The starting design is a 66-residue minibinder made of two helices, and its target is an RNA polymerase sigma-70 factor of the Sigma-E family from Barrientosiimonas.

Target sequence: MSRATPTDRDLEELLRTYGGRLSALAWSLTGHRQDAEDLLQETFAQAIHRWERVVASRSVGAYLRTMMVNQFLTGRRRAASREVVSDAAVRDHEEAVVVDLDAAWTRDHLVRLVTRLPPRQRAVVVLRYLEELSVTETAEALRMSTGAVRSNTHRALRSLRGELEPEEDGVVAPVAPTTA

Starting design: MSEEVLEKILEWYDEKLEELKEKYEKLKESGEDEDEELMRPVILPLFLAGRDEFRAWMEEYRRRRR

This is the structural model for those sequences.
């Protein structure tokens, strides 16, 4: 039995334990079903290629998360010109989603807000608020300084606040007024 | 991929959703972490969309195996 490659049982156990986290992460980063499937498949293939490192890691979940995010960022560098051309790939179907919110928002609209963020900002938002990583943990996963993580968080929150605020008179205070 | 694995993934989504809802209720009551409360209208719908997309994928996968 080779320790360099997983069995089918190993792969099923990987999916049983981490499949939900990876699926949610892939969707949250990409915002598109096909892109999420591709990212998940690419991450899985990389995990198979590096199986000995995966099983020897201090935290398999954290290792896989870092693998996926880095795969996403690498792919977005290549797809940057493609994204400029094809940003309108999201279908216009309206579904009012009231998820304990003060106002009704279409789910498609909200997903589009996140997917319009620059890839590094999107990764920071997803890691900080969906994966609930600290600034330090996020910095380590993305190989950024903590200052860069805070800066990307600040810019992302400002961008999202401008899109989410329904008030017309602009009385609402800026979300991120302080700069370094 | 076994049916058991698919159900475990859906369970994870539902459990995580409940955790996020509880987190944001506490933040709303406290009012101390305005940045995280601002993220509530973004993160919850994004997570729900992901769960619904996974459920749709699972149903399609099941149909193809029949």
């Amino acid at each position: 039995m080779s320790r360099a490659t997983p069995t089918d049982r190993d792969l099923e156990e990987l999916l049983r334990t981490y499949g939900g986290r990876l699926s949610a992460l892939a969707w949250s980063l990409t915002g598109h079903r096909q892109d999420a499937e591709d990212l998940l498949q690419e991450t899985f293939a990389q995990a198979i290629h590096r199986w000995e490192r995966v099983v020897a890691s201090r935290s398999v979940g954290a290792y896989l998360r870092t693998m996926m995010v880095n795969q996403f960022l690498t792919g977005r560098r290549r797809a940057a010109s493609r994204e400029v051309v094809s940003d309108a790939a999201v279908r216009d179907h309206e579904e009012a989603v009231v998820v304990d919110l003060d106002a009704a928002w279409t789910r498609d609209h909200l997903v589009r807000l996140v997917t319009r963020l620059p890839p590094r900002q999107r990764a920071v938002v997803v890691l900080r608020y969906l994966e609930e990583l600290s600034v330090t943990e996020t910095a380590e996963a993305l190989r950024m300084s903590t200052g860069a993580v805070r800066s990307n968080t600040h810019r992302a929150l400002r961008s999202l606040r401008g899109e989410l605020e329904p008030e017309e008179d602009g009385v609402v205070a800026p979300v991120a007024p302080t700069t370094a | 991929m076994s049916e058991e694995v698919l159900e475990k993934i859906l369970e994870w989504y539902d459990e995580k959703l409940e955790e996020l809802k509880e987190k944001y209720e506490k933040l709303k009551e406290s009012g101390e972490d305005e940045d995280e409360e601002l993220m509530r209208p973004v993160i919850l719908p994004l997570f729900l969309a992901g769960r619904d997309e996974f459920r749709a994928w699972m149903e399609e996968y099941r149909r193809r195996r029949r």

The binder's first helix runs along the target from Leu15 to Ala24 and reaches its Glu132. The second lays hydrophobic side chains against target Tyr129, Leu130 and Leu157, then continues past Trp27, with acidic residues meeting target Arg107 and Arg33. All structures and outcomes here come from a prediction model, not from measurement, and may not reflect real binding.

What happens when binder Gly50, which only grazes target Trp27, becomes Ser? The mutant is predicted to bind more tightly and becomes the current lead. Ser50 rests against Trp27, and binder Leu48 gains contact with target Arg107. A small side chain probably fills spare room while steadying the helix more than glycine does.

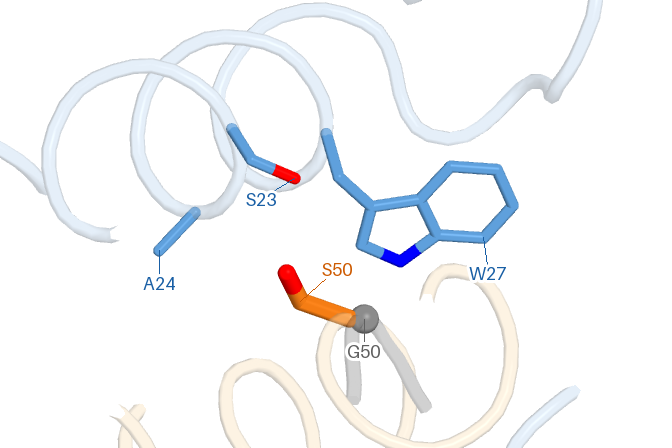
Gly50 to Ser beside target Ser23, Ala24 and Trp27, with the old side chain gray, the new one orange and target residues blue. Throughout, dashed lines are the polar contacts of just the one model drawn; a bond that most other predictions lack is treated as absent in the text.

How does Leu44 to Ala fare, at a binder position with no lasting hold on the target? Predicted affinity decreases sharply. Ala44 makes no regular contact either, and binder Asp35 loses its salt bridge to target Arg161. The contacts hardly explain so large a drop, though leucine may support the binder's own shape.

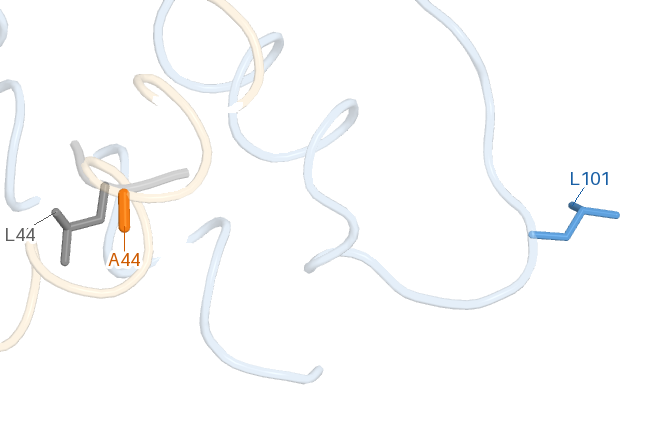
Leu44 to Ala near target Leu101.

What about Lys23 to Arg with Glu60 to Val, where the old residues form salt bridges with target Glu132 and Arg33, respectively? This mutant ranks lower than the current lead. Arg23 keeps its bridge, Val60 loses touch with the target, and the binder settles differently. The missing charge pair is a plausible cause, but the replacements are not tested separately.

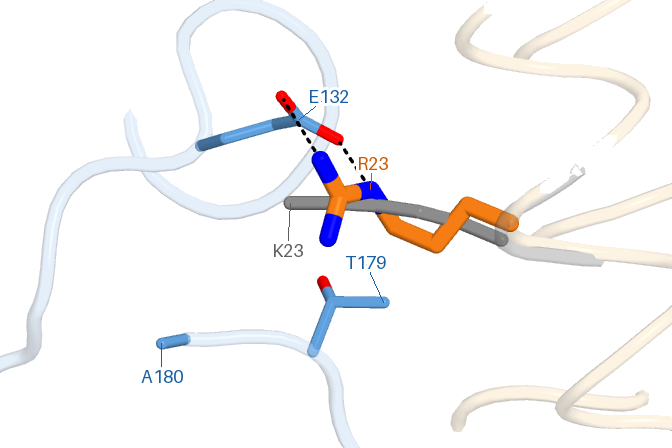
Lys23 to Arg with target Glu132, Thr179 and Ala180.

Next, what do Asp35 to Trp and Glu53 to Lys do? Asp35 touches target Leu157 and pairs with Arg161, while Glu53 touches target Trp27 and pairs with Arg33. The modelled interface deteriorates badly. Both salt bridges vanish, although Lys53 still meets Trp27. The binder moves, and its Met39 leaves target Leu157 and Leu160. Removing acids from beside target arginines, and adding a positive charge, probably hurts.

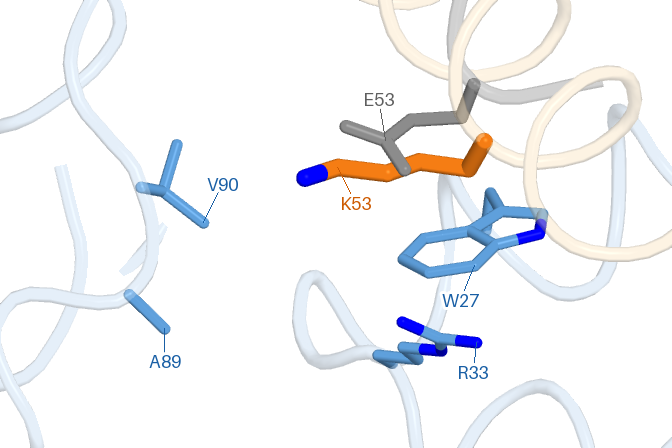
Glu53 to Lys with target Trp27, Arg33, Ala89 and Val90.

How does Phe54 to Asn turn out, given that the ring just brushes target Ser23? The mutant is predicted to bind far more weakly. Asn54 gains a hydrogen bond to Ser23, but binder Asp35 and Leu48 lose their contacts with target Arg161 and Arg107. Phenylalanine may provide a fit within the binder that a new hydrogen bond cannot replace.

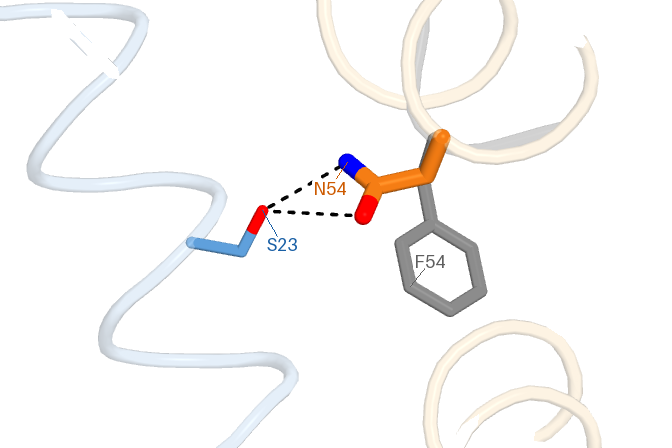
Phe54 to Asn beside target Ser23.

What if Lys16, a salt bridge partner of target Glu132, becomes Ile? It underperforms heavily in silico, and the model cannot place the binder reliably. Isoleucine has neither lysine's charge nor its reach, which suggests that this pairing helps anchor the first helix.

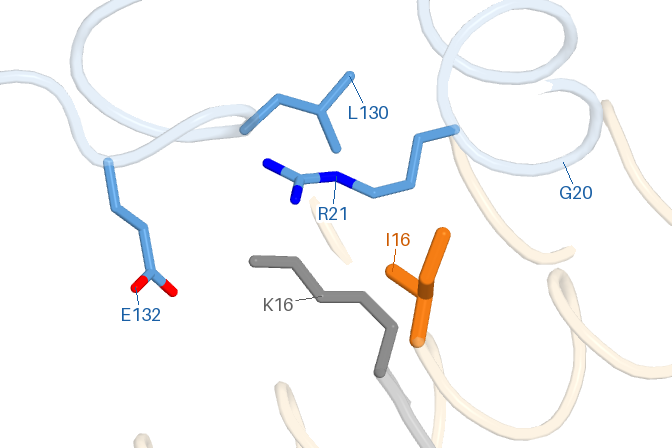
Lys16 to Ile with target Gly20, Arg21, Leu130 and Glu132.

What comes of Val5 to Tyr with Glu53 to Tyr? Val5 lies against target Glu12, Leu15 and Arg16, and Glu53 sits by target Trp27 and Arg33. Predicted affinity decreases steeply, and no dependable binding arrangement emerges. Crowding at position 5 or the loss of charge at 53 could be responsible.

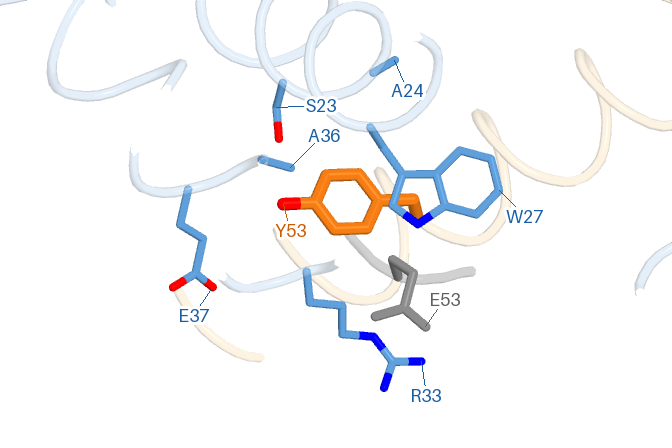
Glu53 to Tyr among target residues including Trp27, Arg33 and Glu37.

How do Leu17 to Phe, Phe54 to Trp and Glu60 to Asp work together? Leu17 has no regular target partner, Phe54 skims target Ser23, and Glu60 pairs with target Arg33. The mutant ranks much lower. Yet Trp54 leans on Ser23, Asp60 keeps the bridge, and Phe17 stays clear of the target. These contacts do not explain the result, although the larger rings may strain the binder's core.

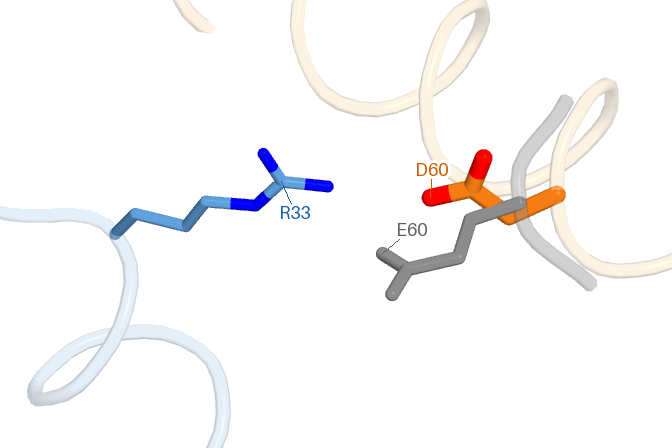
Glu60 to Asp beside target Arg33.

What is the effect of Tyr13 to Glu? The tyrosine hydrogen bonds to target Ser23 and the backbone of Ala24, and also lies against Ala24. The modelled interface deteriorates greatly. Glu13 manages only a glancing contact with target Gly20. This patch seems to suit a ring with a hydroxyl at its tip, which supplies both packing and hydrogen bonding.

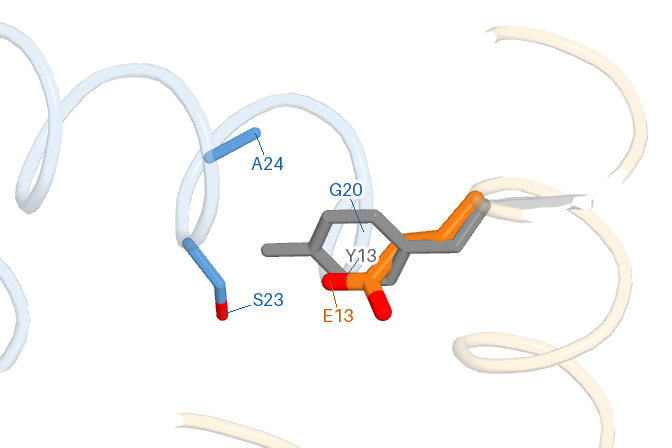
Tyr13 to Glu with target Gly20, Ser23 and Ala24.

Where do Trp12 to Leu, Ser50 to Trp and Ala56 to Glu lead? Trp12 covers target Gly20, Arg21 and Ala24, Ser50 meets target Trp27, and Ala56 is just within reach of target Arg33. Predicted binding is far weaker, with the binder's position left uncertain. Losing a broad ring at 12 or forcing one in at 50 could each disrupt the fit.

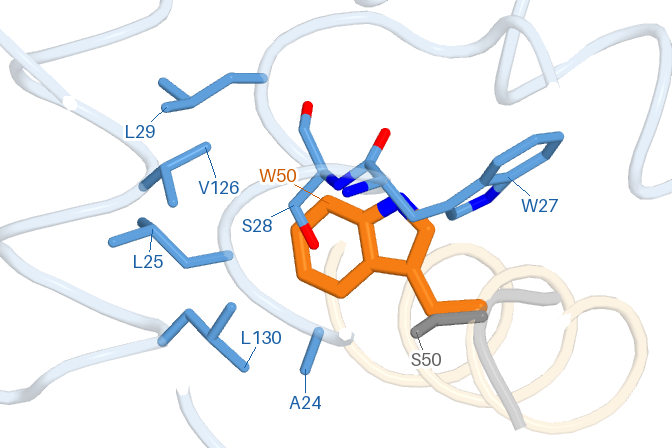
Ser50 to Trp, overlaid on the current lead's pose, near target residues including Ala24, Trp27, Ser28 and Leu130.

What follows from Lys23 to Ala, Glu36 to Arg and Leu44 to Ala? Lys23 pairs with target Glu132, Glu36 touches target Tyr129, and Leu44 has no persistent target contact. The mutant falls far below the current lead in silico, and the model finds no convincing placement. Ala44 is already costly alone, so this says little about the other replacements.

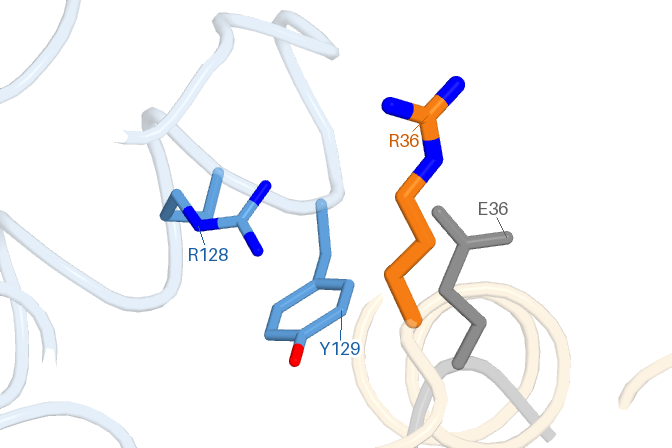
Glu36 to Arg beside target Arg128 and Tyr129.

And Leu20 to Ile, Phe47 to Gln and Ser50 to Met? Leu20 lightly contacts target Tyr129, Leu130 and Glu132, Phe47 sits against target Ala24 and Leu130, and Ser50 adjoins target Trp27. Predicted affinity decreases by a wide margin, with no trustworthy model of the complex. A polar group on a hydrophobic patch and extra bulk at 50 are both suspects.

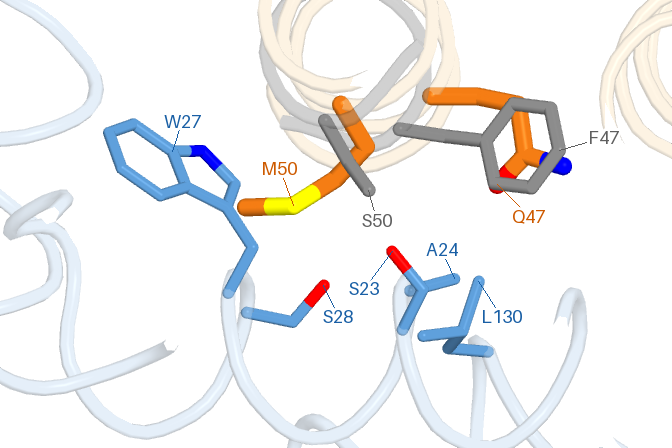
Ser50 to Met and Phe47 to Gln, overlaid on the current lead's pose, near target residues including Ala24, Trp27 and Leu130.

How does the binder respond to Val5 to Thr with Arg55 to Tyr? Val5 touches target Glu12, Leu15 and Arg16, whereas Arg55 has no consistent target partner. The mutant outperforms the current lead in silico and takes its place. Thr5 stays against Leu15 and Arg16 and adds a hydrogen bond to Glu12, and binder Leu46 gains contact with target Val114. A hydroxyl on a valine-sized side chain plausibly helps, though Tyr55 may contribute even without engaging the target.

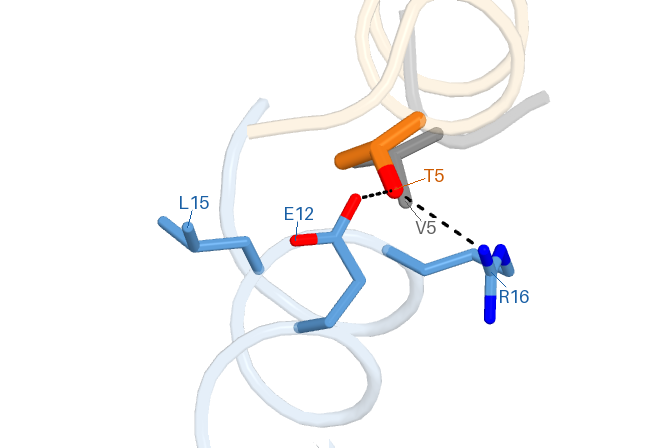
Val5 to Thr with target Glu12, Leu15 and Arg16.

What do Glu37 to Phe, Glu53 to Asp and Glu59 to Asp bring? Of these binder residues, only Glu53 regularly engages the target, at Trp27 and Arg33. The mutant is predicted to bind more weakly. Asp53 hydrogen bonds to Trp27 and trades the Arg33 salt bridge for one with target Arg91, while binder Tyr13 loses its bond to target Ser23. The shorter acid may fit less well, but the other replacements could also matter.

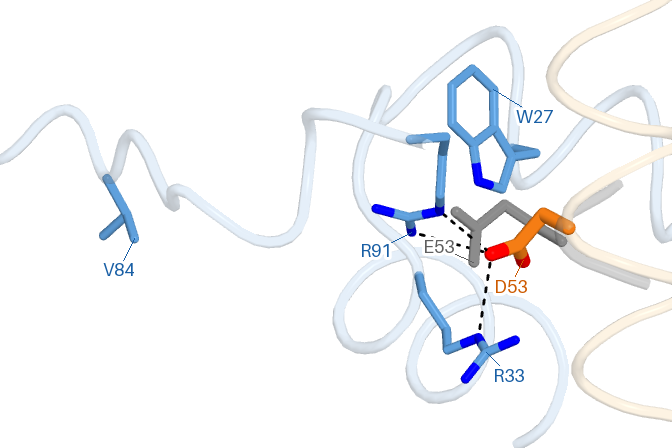
Glu53 to Asp with target Trp27, Arg33, Val84 and Arg91.

What about Asp14 to Glu, Ala49 to Gln and Ala56 to Glu? Asp14 makes no sustained target contact, Ala49 rests on target Trp27 and Arg107, and Ala56 grazes target Arg33. Predicted affinity is essentially unchanged, so the current lead stays. Gln49 still meets Trp27 and now hydrogen bonds to Arg107, while the new glutamates add no firm contact. Any benefit from that bond appears small or offset.

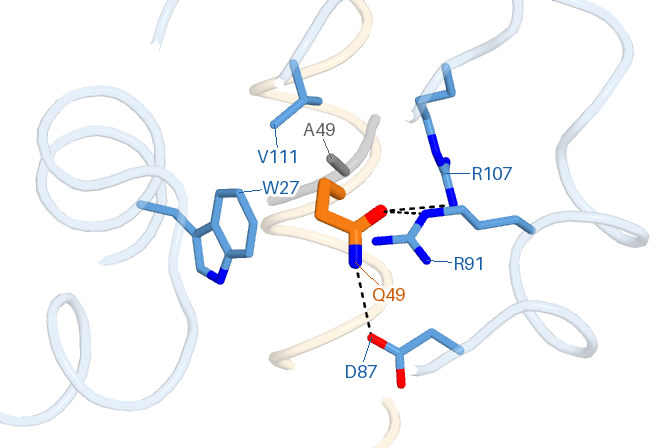
Ala49 to Gln with target residues including Trp27, Arg91 and Arg107.

What if Asp14 to Glu and Ala49 to Gln come instead with Pro41 to Tyr, where the proline only skims target Leu110 and Leu164? The modelled interface improves, and this becomes the current lead. Tyr41 lies against Leu110, and Gln49 bonds to target Arg107. The binder shifts, with its Asp35 leaving target Arg161 to hydrogen bond with target Tyr129. Comparison with the previous mutant points toward Tyr41, which adds hydrophobic surface and removes a proline from a helix, but it is never tested alone.

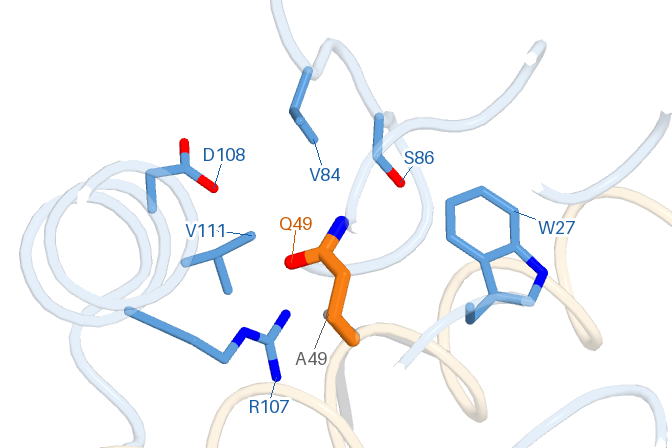
Ala49 to Gln with target residues including Trp27, Arg107, Asp108 and Val111.

How does Glu34 to Asp play out, shortening a side chain that touches target Leu157? The mutant ranks about level with the current lead and is not kept. Asp34 makes a backbone hydrogen bond with target Arg161, while binder Leu38 and Ile43 lose contact with target Val125. The gain and losses may roughly cancel.

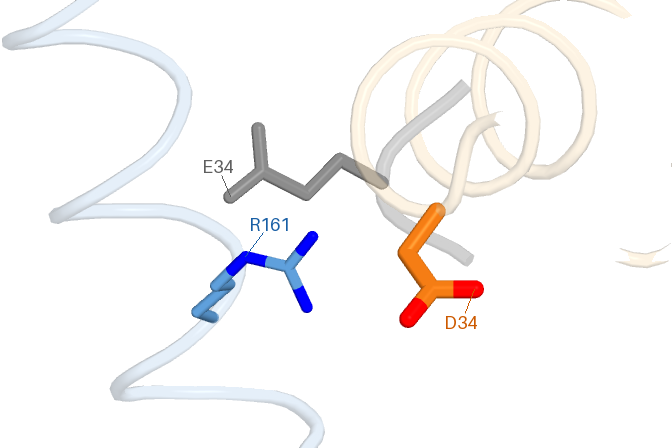
Glu34 to Asp beside target Arg161, with the earlier binder overlaid on the new pose.

The best design overall carries Val5 to Thr, Asp14 to Glu, Pro41 to Tyr, Ala49 to Gln, Gly50 to Ser and Arg55 to Tyr. It ranks far higher than the starting design, and its interface is modelled with confidence.

Final design: MSEETLEKILEWYEEKLEELKEKYEKLKESGEDEDEELMRYVILPLFLQSRDEFYAWMEEYRRRRR

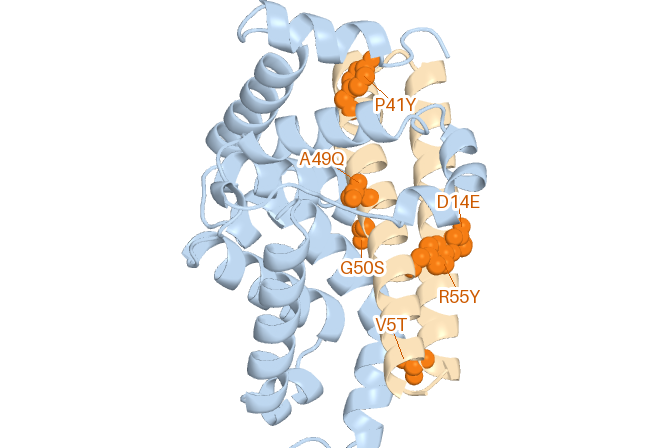
The final complex, with the target pale blue, the binder pale orange and side chains that differ from the start as orange spheres.

On the binder's first helix, the predictions favor Tyr13 against target Ser23 and Ala24, and Lys16 paired with target Glu132. With less direct evidence, they also favor a broad ring at binder position 12 and a small hydroxyl-bearing residue at 5. On the second helix, the best model uses binder Leu38, Tyr41, Val42, Ile43, Leu46 and Phe47 to cover a hydrophobic target surface that includes Leu110, Val114, Val125, Tyr129 and Leu130. Target Trp27 is well served by a small serine at binder position 50, target Arg33 by Glu53, and target Arg107 by Gln49 and Asp52.

The predictions argue against stripping the charge from binder Lys16, putting an acid in place of Tyr13, or swapping Leu44 for alanine or Phe54 for asparagine, even though those last two positions initially have little contact with the target. Bulky residues at binder position 50 and departures from glutamate at 53 also look unfavorable, though they are seen only alongside other replacements.